Researcher: The surface this antibody Fv covers, on a deazaflavin-dependent nitroreductase family protein from Actinomycetes, combines a basic strand-and-loop segment with a helix bearing leucine and alanines.

The target is: MVLSKRVARFNRVATNRVLGPLTKGLPGFGTIVHRGRKSGRTYRTPVNVFRAGDGFVVALTYGPQADWVRNVLAAGGCGIEMRGQVVETTRPRLVHDEKRTSMPAGVRQVLSVVGVTDFLFLDRVS

The starting Fv is: VH: EVQLVQSGAEVKKPGESLKISCKGSGYDTEEQILGWVRQMPGKGLEWMGDIFFYDSDTTYSEKFKVQVTISADKSISTAYLQWSSLKASDTAMYYCARVGGNGALGIPRIYYYWGQGTLVTVSS VL: DIVMTQTPLSLSVTPGQPASISCRSSQSLVDDAGNNLLHWYLQKPGQSPQLLIYKASNRLSGVPDRFSGSGSGTDFTLKISRVEAEDVGVYYCSQSLQDPWTFGQGTKVEIK

Co-folded model of the target and the binder:
């Protein structure tokens, strides 16, 4: 992570407080439905989700070590709830990409300012 | 296809140390959880614990927590089960097993892939 | 720990006849999403365990349709509609709801 953990944590909290209530229903908003690796409990984590071919990509604003990322990797997939529908996914893949090539141009600039360079790719279950 | 190949059978004496291995192949992600399962002669299956290769986080059954050490070397896709001092009661078949299967539902710890087993015999 | 109790512990079956194995858990295996986290494994003689059925009723690809799983909560059943010689071995139920993962005692299925 380019930024410190404290800066990344602040950006996540600030983003959720400002954008979370106001961005529901906007393009790219989604919720990762995942299960705790040890507890098995279901958790829901709001994220911005973008198309990547027939699948999806999520910018890891709190880094690849975030609990939800670990849960998705351990389970080999997750649900993504978007606009009231849940899409099943599989084959999670972590990608480090300093040029953020999988993001729209405006999103690349935002992610560059906060130093996000890690992404999670997911395939849609057919 | 995922395959798990375990190290060969061992014959040991009480008090000796031992480290057995489970090497995986056919992975296409960073993943994943690999567990160890004991089967004592003529008995059923017992989960011993697991390791998450991504960050080396381990979970132990309380029964085995101080008896064994679970570790991994991600660079060679290999997990280990290790005793510092074997007892005759450690005589058993030991299987490694890997989470997989229907990951689309995010359900952890369904053991889809199994190694061939490592027989450990501990006797005077 | 969640205790898994299988009955019977041994079953001797004439080829072509049905077999039924019961698995009872000491507490519900339903997760907060409504899944029954109960799975069935077969260990054939001299082999490693292999997964047959996950989440109570879902057959793994390649498992013959004569195998079926049913039940929910604490009571689960594995049925073999017509036992064949290749079905001999020890059947285990297991739960993956919480640590430690636990298995039933096993049910040995033999051909008469």
């Amino acid at each position: 992570m380019v930024l410190s953990k404290r800066v990344a944590r602040f950006n996540r909290v600030a983003t959720n407080r400002v954008l979370g209530p106001l961005t529901k229903g906007l393009p790219g908003f989604g919720t990762i439905v995942h299960r705790g690796r040890k507890s098995g409990r279901t958790y829901r984590t709001p994220v911005n989700v973008f198309r990547a071919g027939d699948g999806f990509v999520v910018a890891l604003t709190y880094g690849p070590q975030a609990d939800w990322v670990r849960n998705v990797l351990a389970a080999g997939g997750c649900g993504i709830e978007m606009r009231g529908q849940v899409v099943e996914t599989t084959r999670p893949r972590l990608v480090h990409d300093e040029k953020r090539t999988s993001m729209p141009a405006g999103v690349r600039q935002v992610l560059s300012v906060v130093g996000v360079t890690d992404f999670l790719f997911l395939d849609r279950v057919s | 296809e995922v395959q798990l190949v375990q190290s060969g059978a061992e014959v040991k004496k009480p008090g000796e140390s031992l480290k057995i291995s489970c090497k995986g192949s056919g992975y296409d992600t960073e993943e994943q959880i690999l567990g160890w399962v004991r089967q004592m002669p003529g008995k059923g299956l017992e989960w011993m614990g697991d390791i998450f290769f991504y960050d080396s986080d381990t979970t132990y059954s309380e029964k085995f927590k101080v008896q064994v050490t679970i570790s991994a070397d991600k660079s060679i896709s290999t997990a280990y089960l290790q005793w510092s001092s074997l007892k005759a009661s450690d005589t058993a078949m030991y299987y490694c097993a890997r989470v997989g299967g229907n990951g689309a539902l995010g359900i952890p710890r369904i053991y889809y892939y199994w190694g061939q087993g490592t027989l450990v015999t501990v006797s005077s | 720990d969640i205790v898994m109790t299988q009955t019977p512990l041994s079953l001797s079956v004439t080829p072509g006849q049905p077999a039924s194995i019961s698995c009872r858990s000491s507490q519900s295996l339903v997760d907060d999403a409504g899944n029954n986290l109960l799975h069935w494994y077969l260990q054939k003689p001299g082999q490693s365990p292999q997964l047959l059925i996950y989440k109570a009723s879902n057959r793994l690809s390649g498992v013959p349709d004569r195998f079926s799983g049913s039940g929910s909560g604490t009571d689960f059943t594995l049925k073999i509609s017509r036992v064949e010689a290749e079905d001999v071995g020890v059947y285990y139920c297991s739960q993956s709801l919480q640590d430690p993962w636990t298995f039933g005692q096993g049910t040995k299925v033999e051909i008469k």

Modeller: Every structure and outcome we discuss is computed rather than measured. Numbering is sequential along each chain, and each design is compared with the best so far, the template.

Researcher: What does heavy-chain Y54W do? Tyr54 hydrogen-bonds to the target's Pro64 backbone and lies against Gln65, Arg70, Leu73 and Leu94.

Modeller: It ranks far lower, with no reliable placement on the target. The site probably needs tyrosine's particular shape and hydroxyl.

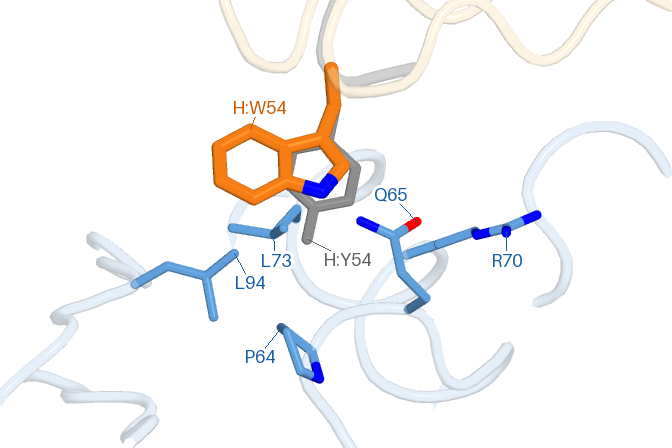
Heavy-chain Y54W, old side chain gray and new orange, with target Pro64, Gln65, Arg70, Leu73 and Leu94 in blue. Only one of the repeated predictions is pictured each time, with dashes for its possible hydrogen bonds; the description keeps to bonds found in a majority of the models.

Researcher: And heavy-chain G103W? This CDR-H3 glycine only grazes target residues 75–78 and Thr89.

Modeller: It ranks higher and becomes the template. The pose shifts, and Trp103 covers target residues 33–35 and 77–79 while hydrogen-bonding to Glu88. The indole likely buries surface that glycine leaves open.

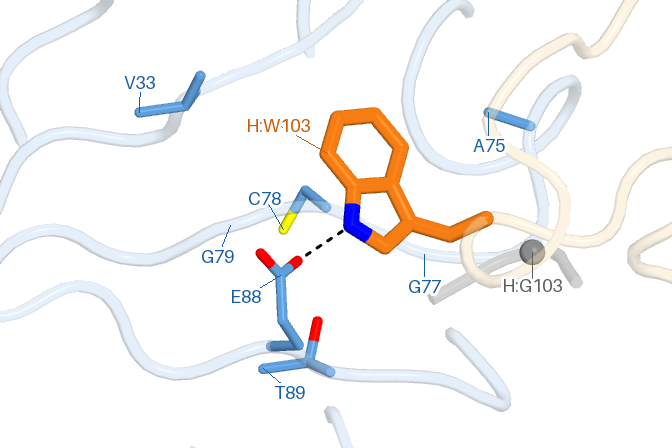
Heavy-chain G103W beside target Val33, Gly77, Cys78, Gly79 and Glu88.

Researcher: Next door, heavy-chain Ala104 now has no stable target contact. What about A104V?

Modeller: That is expected to hurt badly, and no dependable pose emerges. Contacts don't explain it; perhaps the loop cannot accommodate a branched side chain.

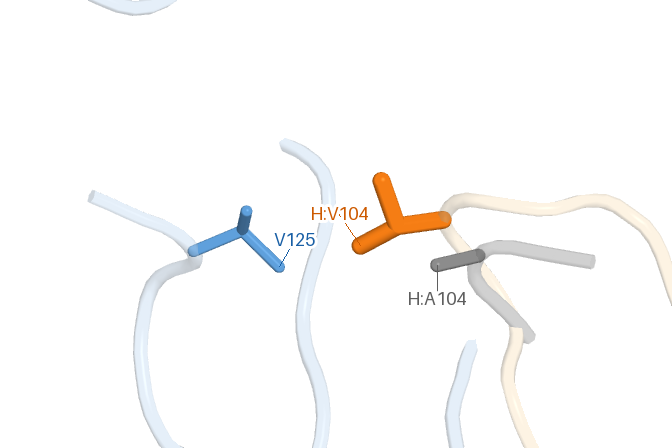
Heavy-chain A104V near target Val125.

Researcher: Heavy-chain Glu31, in CDR-H1, also lacks a steady partner. How does E31Y fare?

Modeller: The modelled interface improves, and the substitution is kept. Tyr31 rests against target Leu73, plausibly adding hydrophobic burial, although light-chain Asp32 loses its salt bridge to target Arg41.

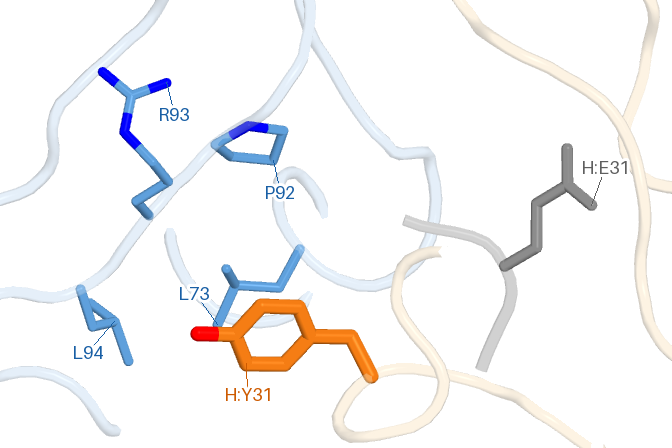
Heavy-chain E31Y near target Leu73 and Leu94, with the old binder overlaid on the new pose.

Researcher: What of heavy-chain F52L? Phe52, in CDR-H2, contacts target Arg37, Arg70 and Ala74.

Modeller: It underperforms severely in silico and cannot be placed with confidence. A flat ring probably fits among those arginines better than leucine does.

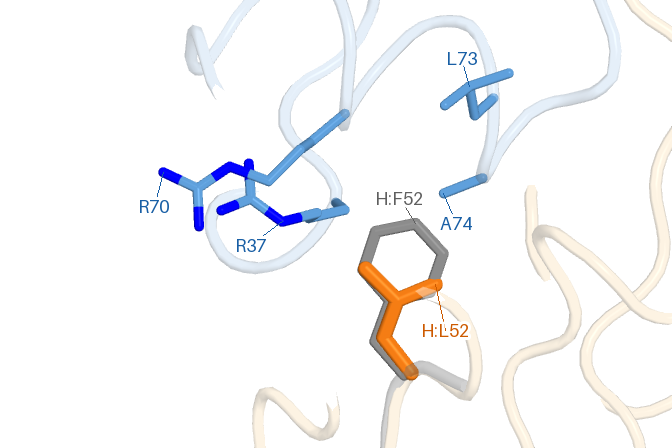
Heavy-chain F52L overlaid on the earlier pose, with target Arg37, Arg70, Leu73 and Ala74.

Researcher: And heavy-chain Y54R, replacing the tyrosine that reaches target Pro64 and the helix?

Modeller: It is predicted to be strongly deleterious, with no trustworthy pose. Again tyrosine's fit seems necessary, and target Arg70 may repel the added charge.

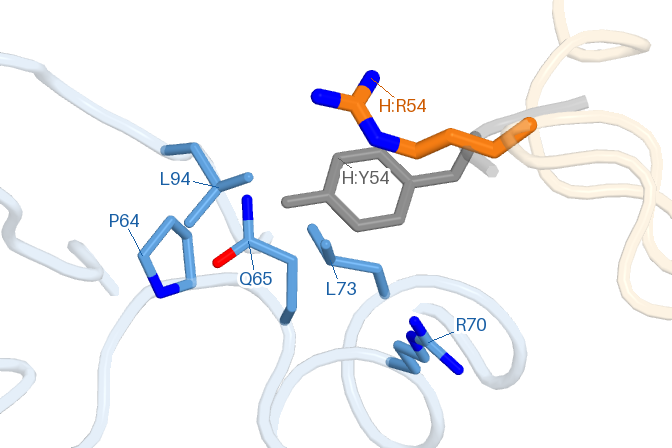
Heavy-chain Y54R among target Pro64, Gln65, Arg70, Leu73 and Leu94.

Researcher: Heavy-chain Pro108, in CDR-H3, has no persistent contact in this template. What does P108D do?

Modeller: It is expected to help and is carried forward. Asp108 forms a salt bridge with target Arg35 and touches Ala75, whose backbone now bonds to that of heavy-chain Asn102. Charge pairing is the likely reason, perhaps with a resettled loop.

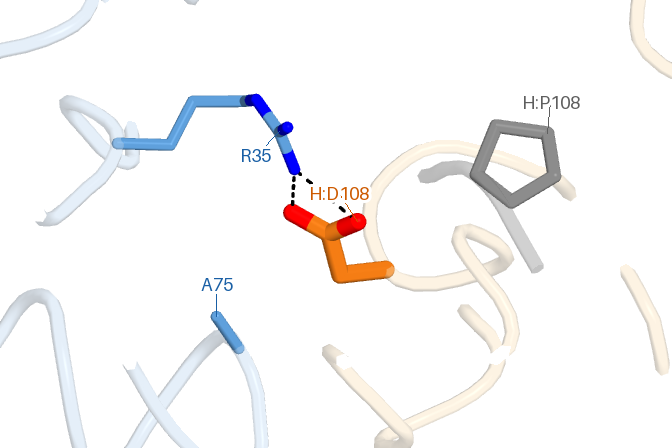
Heavy-chain P108D with target Arg35 and Ala75, the old binder overlaid on the new pose.

Researcher: What about light-chain D99Y? This CDR-L3 aspartate just brushes target Lys38.

Modeller: That design outperforms the template in silico and replaces it. Tyr99 hydrogen-bonds to target Arg37 and lies along Lys38, while heavy-chain Asp50 gains a salt bridge to that arginine. Reach apparently matters more than charge at this position.

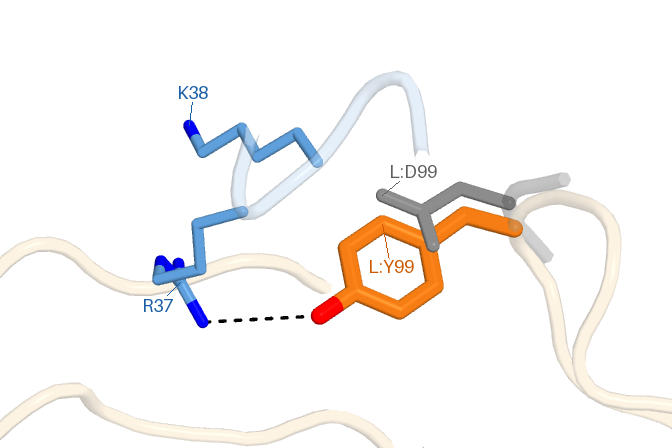
Light-chain D99Y beside target Arg37 and Lys38.

Researcher: Heavy-chain Tyr31 leans on target Leu73. What if Y31F removes its hydroxyl?

Modeller: That is predicted to be neutral, so tyrosine stays. Phenylalanine keeps the contact, suggesting the hydroxyl is dispensable.

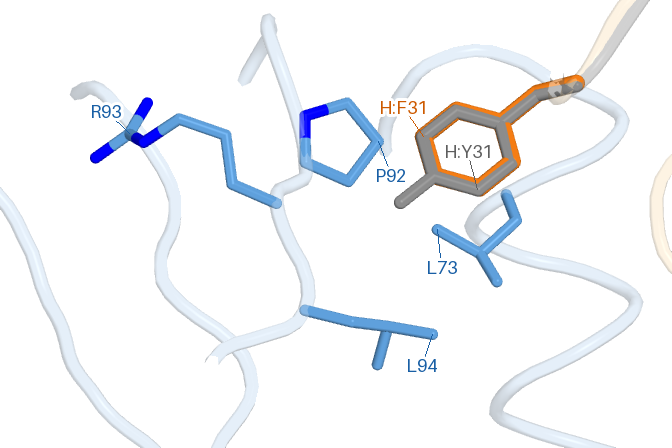
Heavy-chain Y31F near target Leu73, Pro92, Arg93 and Leu94.

Researcher: And heavy-chain T58L, where the CDR-H2 threonine scarcely reaches target Lys38?

Modeller: It ranks about level and is not kept. Leu58 hydrogen-bonds to that lysine through its backbone, so the side chain probably matters little.

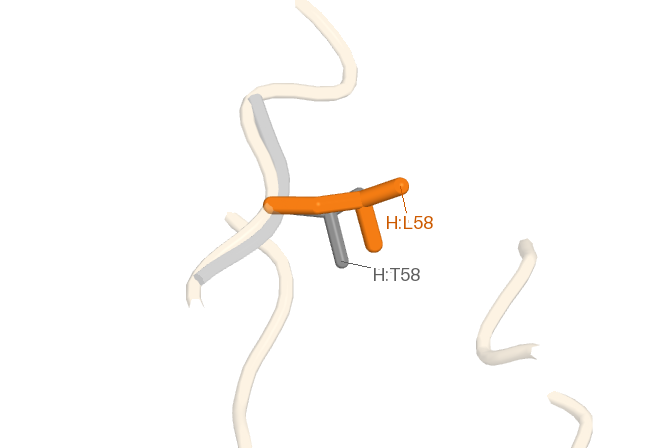
Heavy-chain T58L, with no target residue close enough to draw.

Researcher: How about heavy-chain D50Q, at the aspartate paired with target Arg37?

Modeller: The ranking hardly moves, and Asp50 stays. Heavy-chain positions 50 and 57 both lose salt bridges to target Arg37, but light-chain Asp31 gains one to target Arg35, which may help compensate.

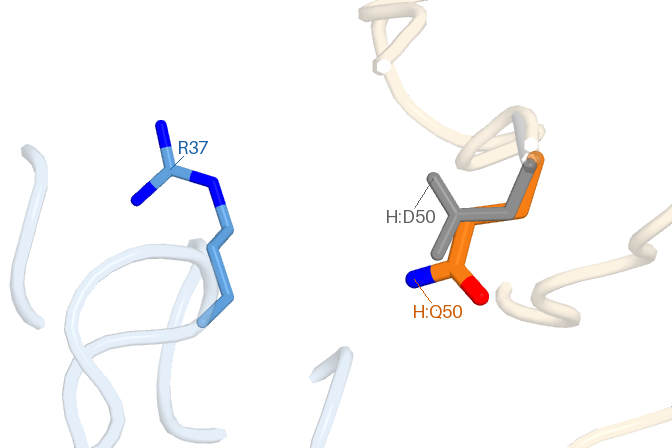
Heavy-chain D50Q beside target Arg37.

Researcher: Heavy-chain Phe52 now touches target Arg37, Arg70, Leu73 and Ala74. What happens with F52R?

Modeller: The modelled interface deteriorates. Arg52 still lies against target Arg70 but brings positive charge near it and Arg37. Repulsion probably compounds the loss of the ring.

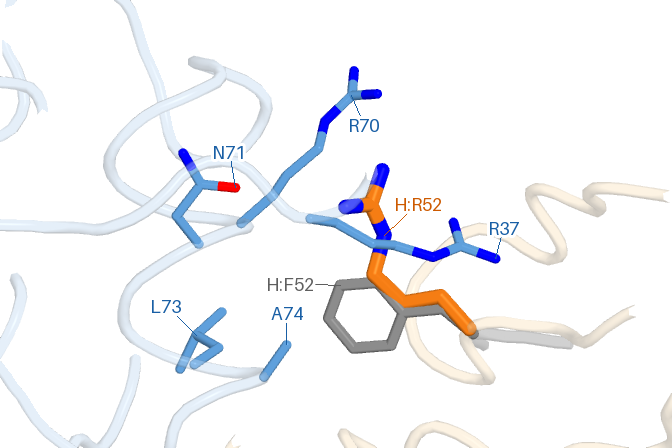
Heavy-chain F52R among target Arg37, Arg70, Leu73 and Ala74.

Researcher: And heavy-chain N102S? Asn102 shares a backbone hydrogen bond with target Ala75.

Modeller: It is expected to make little difference, and the template stands. Ser102 only skims target Ala75 and Gly76, so that bond seems inessential.

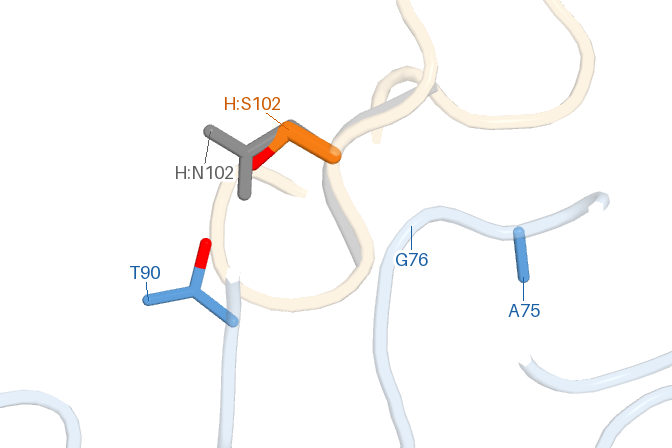
Heavy-chain N102S near target Ala75, Gly76 and Thr90.

Researcher: What about heavy-chain R109W? This CDR-H3 arginine contacts target Arg35 and Gly40 and hydrogen-bonds to the Arg37 backbone.

Modeller: It ranks lower. Trp109 bonds to the target's Arg35 backbone and contacts Arg35, Arg37, Ala74 and Ala75, but heavy-chain Phe52 loses target Arg37 and Leu73. The indole may gain its contacts at that neighbour's expense.

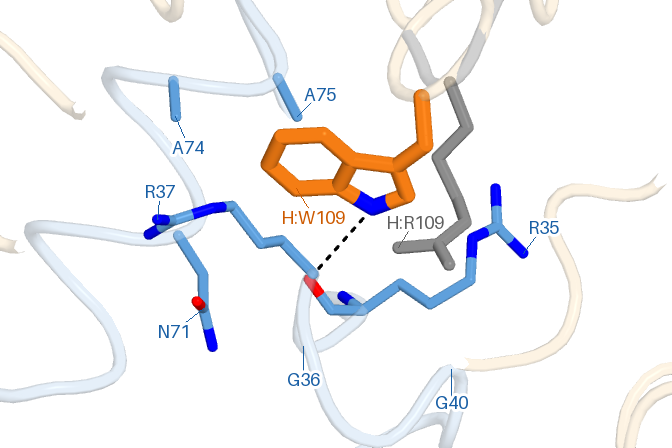
Heavy-chain R109W with target Arg35, Arg37, Gly40, Ala74 and Ala75.

Researcher: And heavy-chain Y31H, changing the ring against target Leu73?

Modeller: It performs comparably in silico and is not adopted. His31 keeps the contact, though light-chain Tyr99 loses its hydrogen bond to target Arg37. Several kinds of ring appear to serve here.

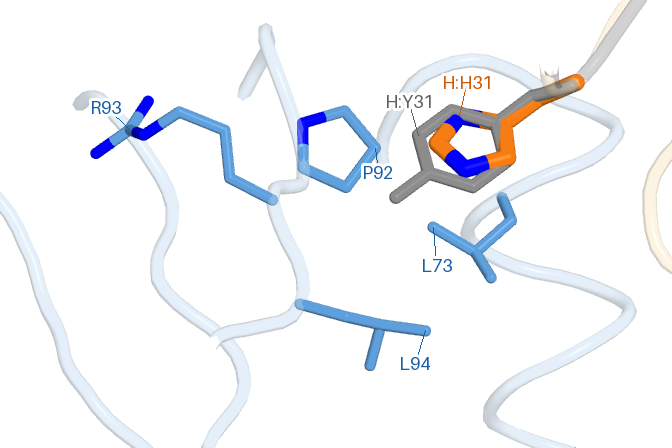
Heavy-chain Y31H near target Leu73, Pro92, Arg93 and Leu94.

Researcher: Light-chain Leu60, in CDR-L2, makes no lasting target contact. What does L60A do?

Modeller: It is predicted to be neutral, so leucine remains. Alanine finds no partner either, presumably because the position lies outside the interface.

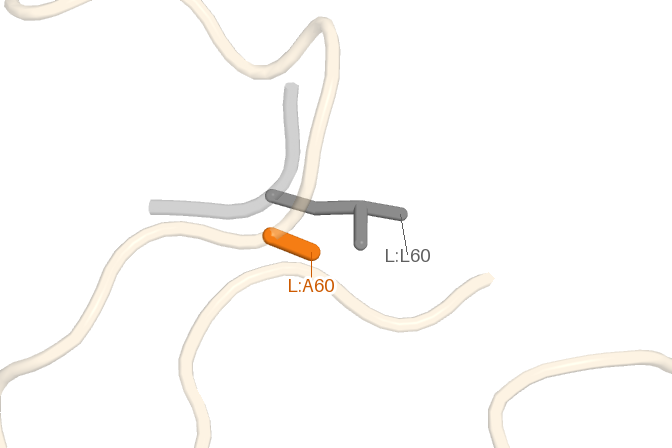
Light-chain L60A, with no target residue near enough to show.

Researcher: And heavy-chain G101A, where glycine lightly touches target Ala74, Ala75 and Gly76?

Modeller: It ranks about the same, leaving the template unchanged. Alanine makes the same glancing contacts, so the methyl seems merely tolerated.

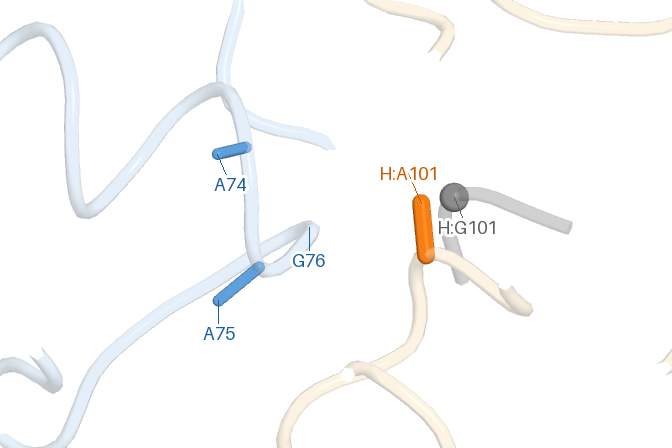
Heavy-chain G101A beside target Ala74, Ala75 and Gly76.

Researcher: Which design is best overall?

Modeller: The one carrying heavy-chain E31Y+G103W+P108D and light-chain D99Y. It ranks far higher than the start, and its interface is predicted with confidence.

Its sequence is: VH: EVQLVQSGAEVKKPGESLKISCKGSGYDTEYQILGWVRQMPGKGLEWMGDIFFYDSDTTYSEKFKVQVTISADKSISTAYLQWSSLKASDTAMYYCARVGGNWALGIDRIYYYWGQGTLVTVSS VL: DIVMTQTPLSLSVTPGQPASISCRSSQSLVDDAGNNLLHWYLQKPGQSPQLLIYKASNRLSGVPDRFSGSGSGTDFTLKISRVEAEDVGVYYCSQSLQYPWTFGQGTKVEIK

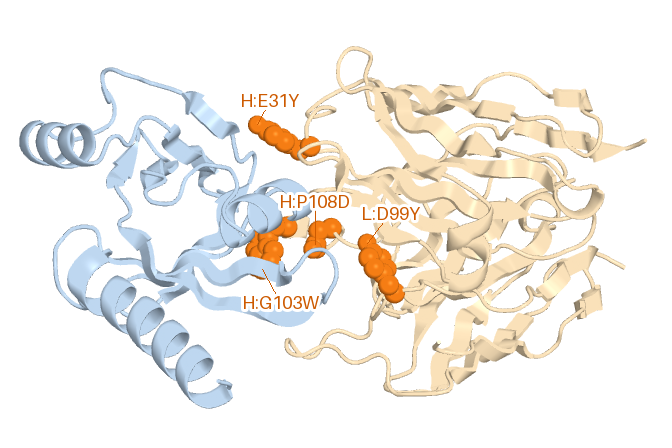
The final complex, target pale blue and binder pale orange, with side chains that differ from the start as orange spheres.

Researcher: So what does this target want from a binder?

Modeller: The predictions favor fitted rings against the target helix: heavy-chain Phe52 and Tyr54, plus tyrosine, phenylalanine or histidine at heavy-chain 31. They also favor heavy-chain Trp103 spanning the target surface from Val33 to Gly79, and light-chain Tyr99 reaching target Arg37 and Lys38.

Around those rings, acidic side chains meet the target's positive charges. Heavy-chain Asp108 pairs with target Arg35, heavy-chain Asp55 with target Arg70, and heavy-chain Asp57 with target Arg37 and Lys38, though only the first is isolated by a substitution.

On the heavy chain, the predictions disfavor leucine or arginine at 52, tryptophan or arginine at 54, valine at 104 and tryptophan at 109. Added bulk seems most useful where it reaches uncovered surface while sparing the rings already in place.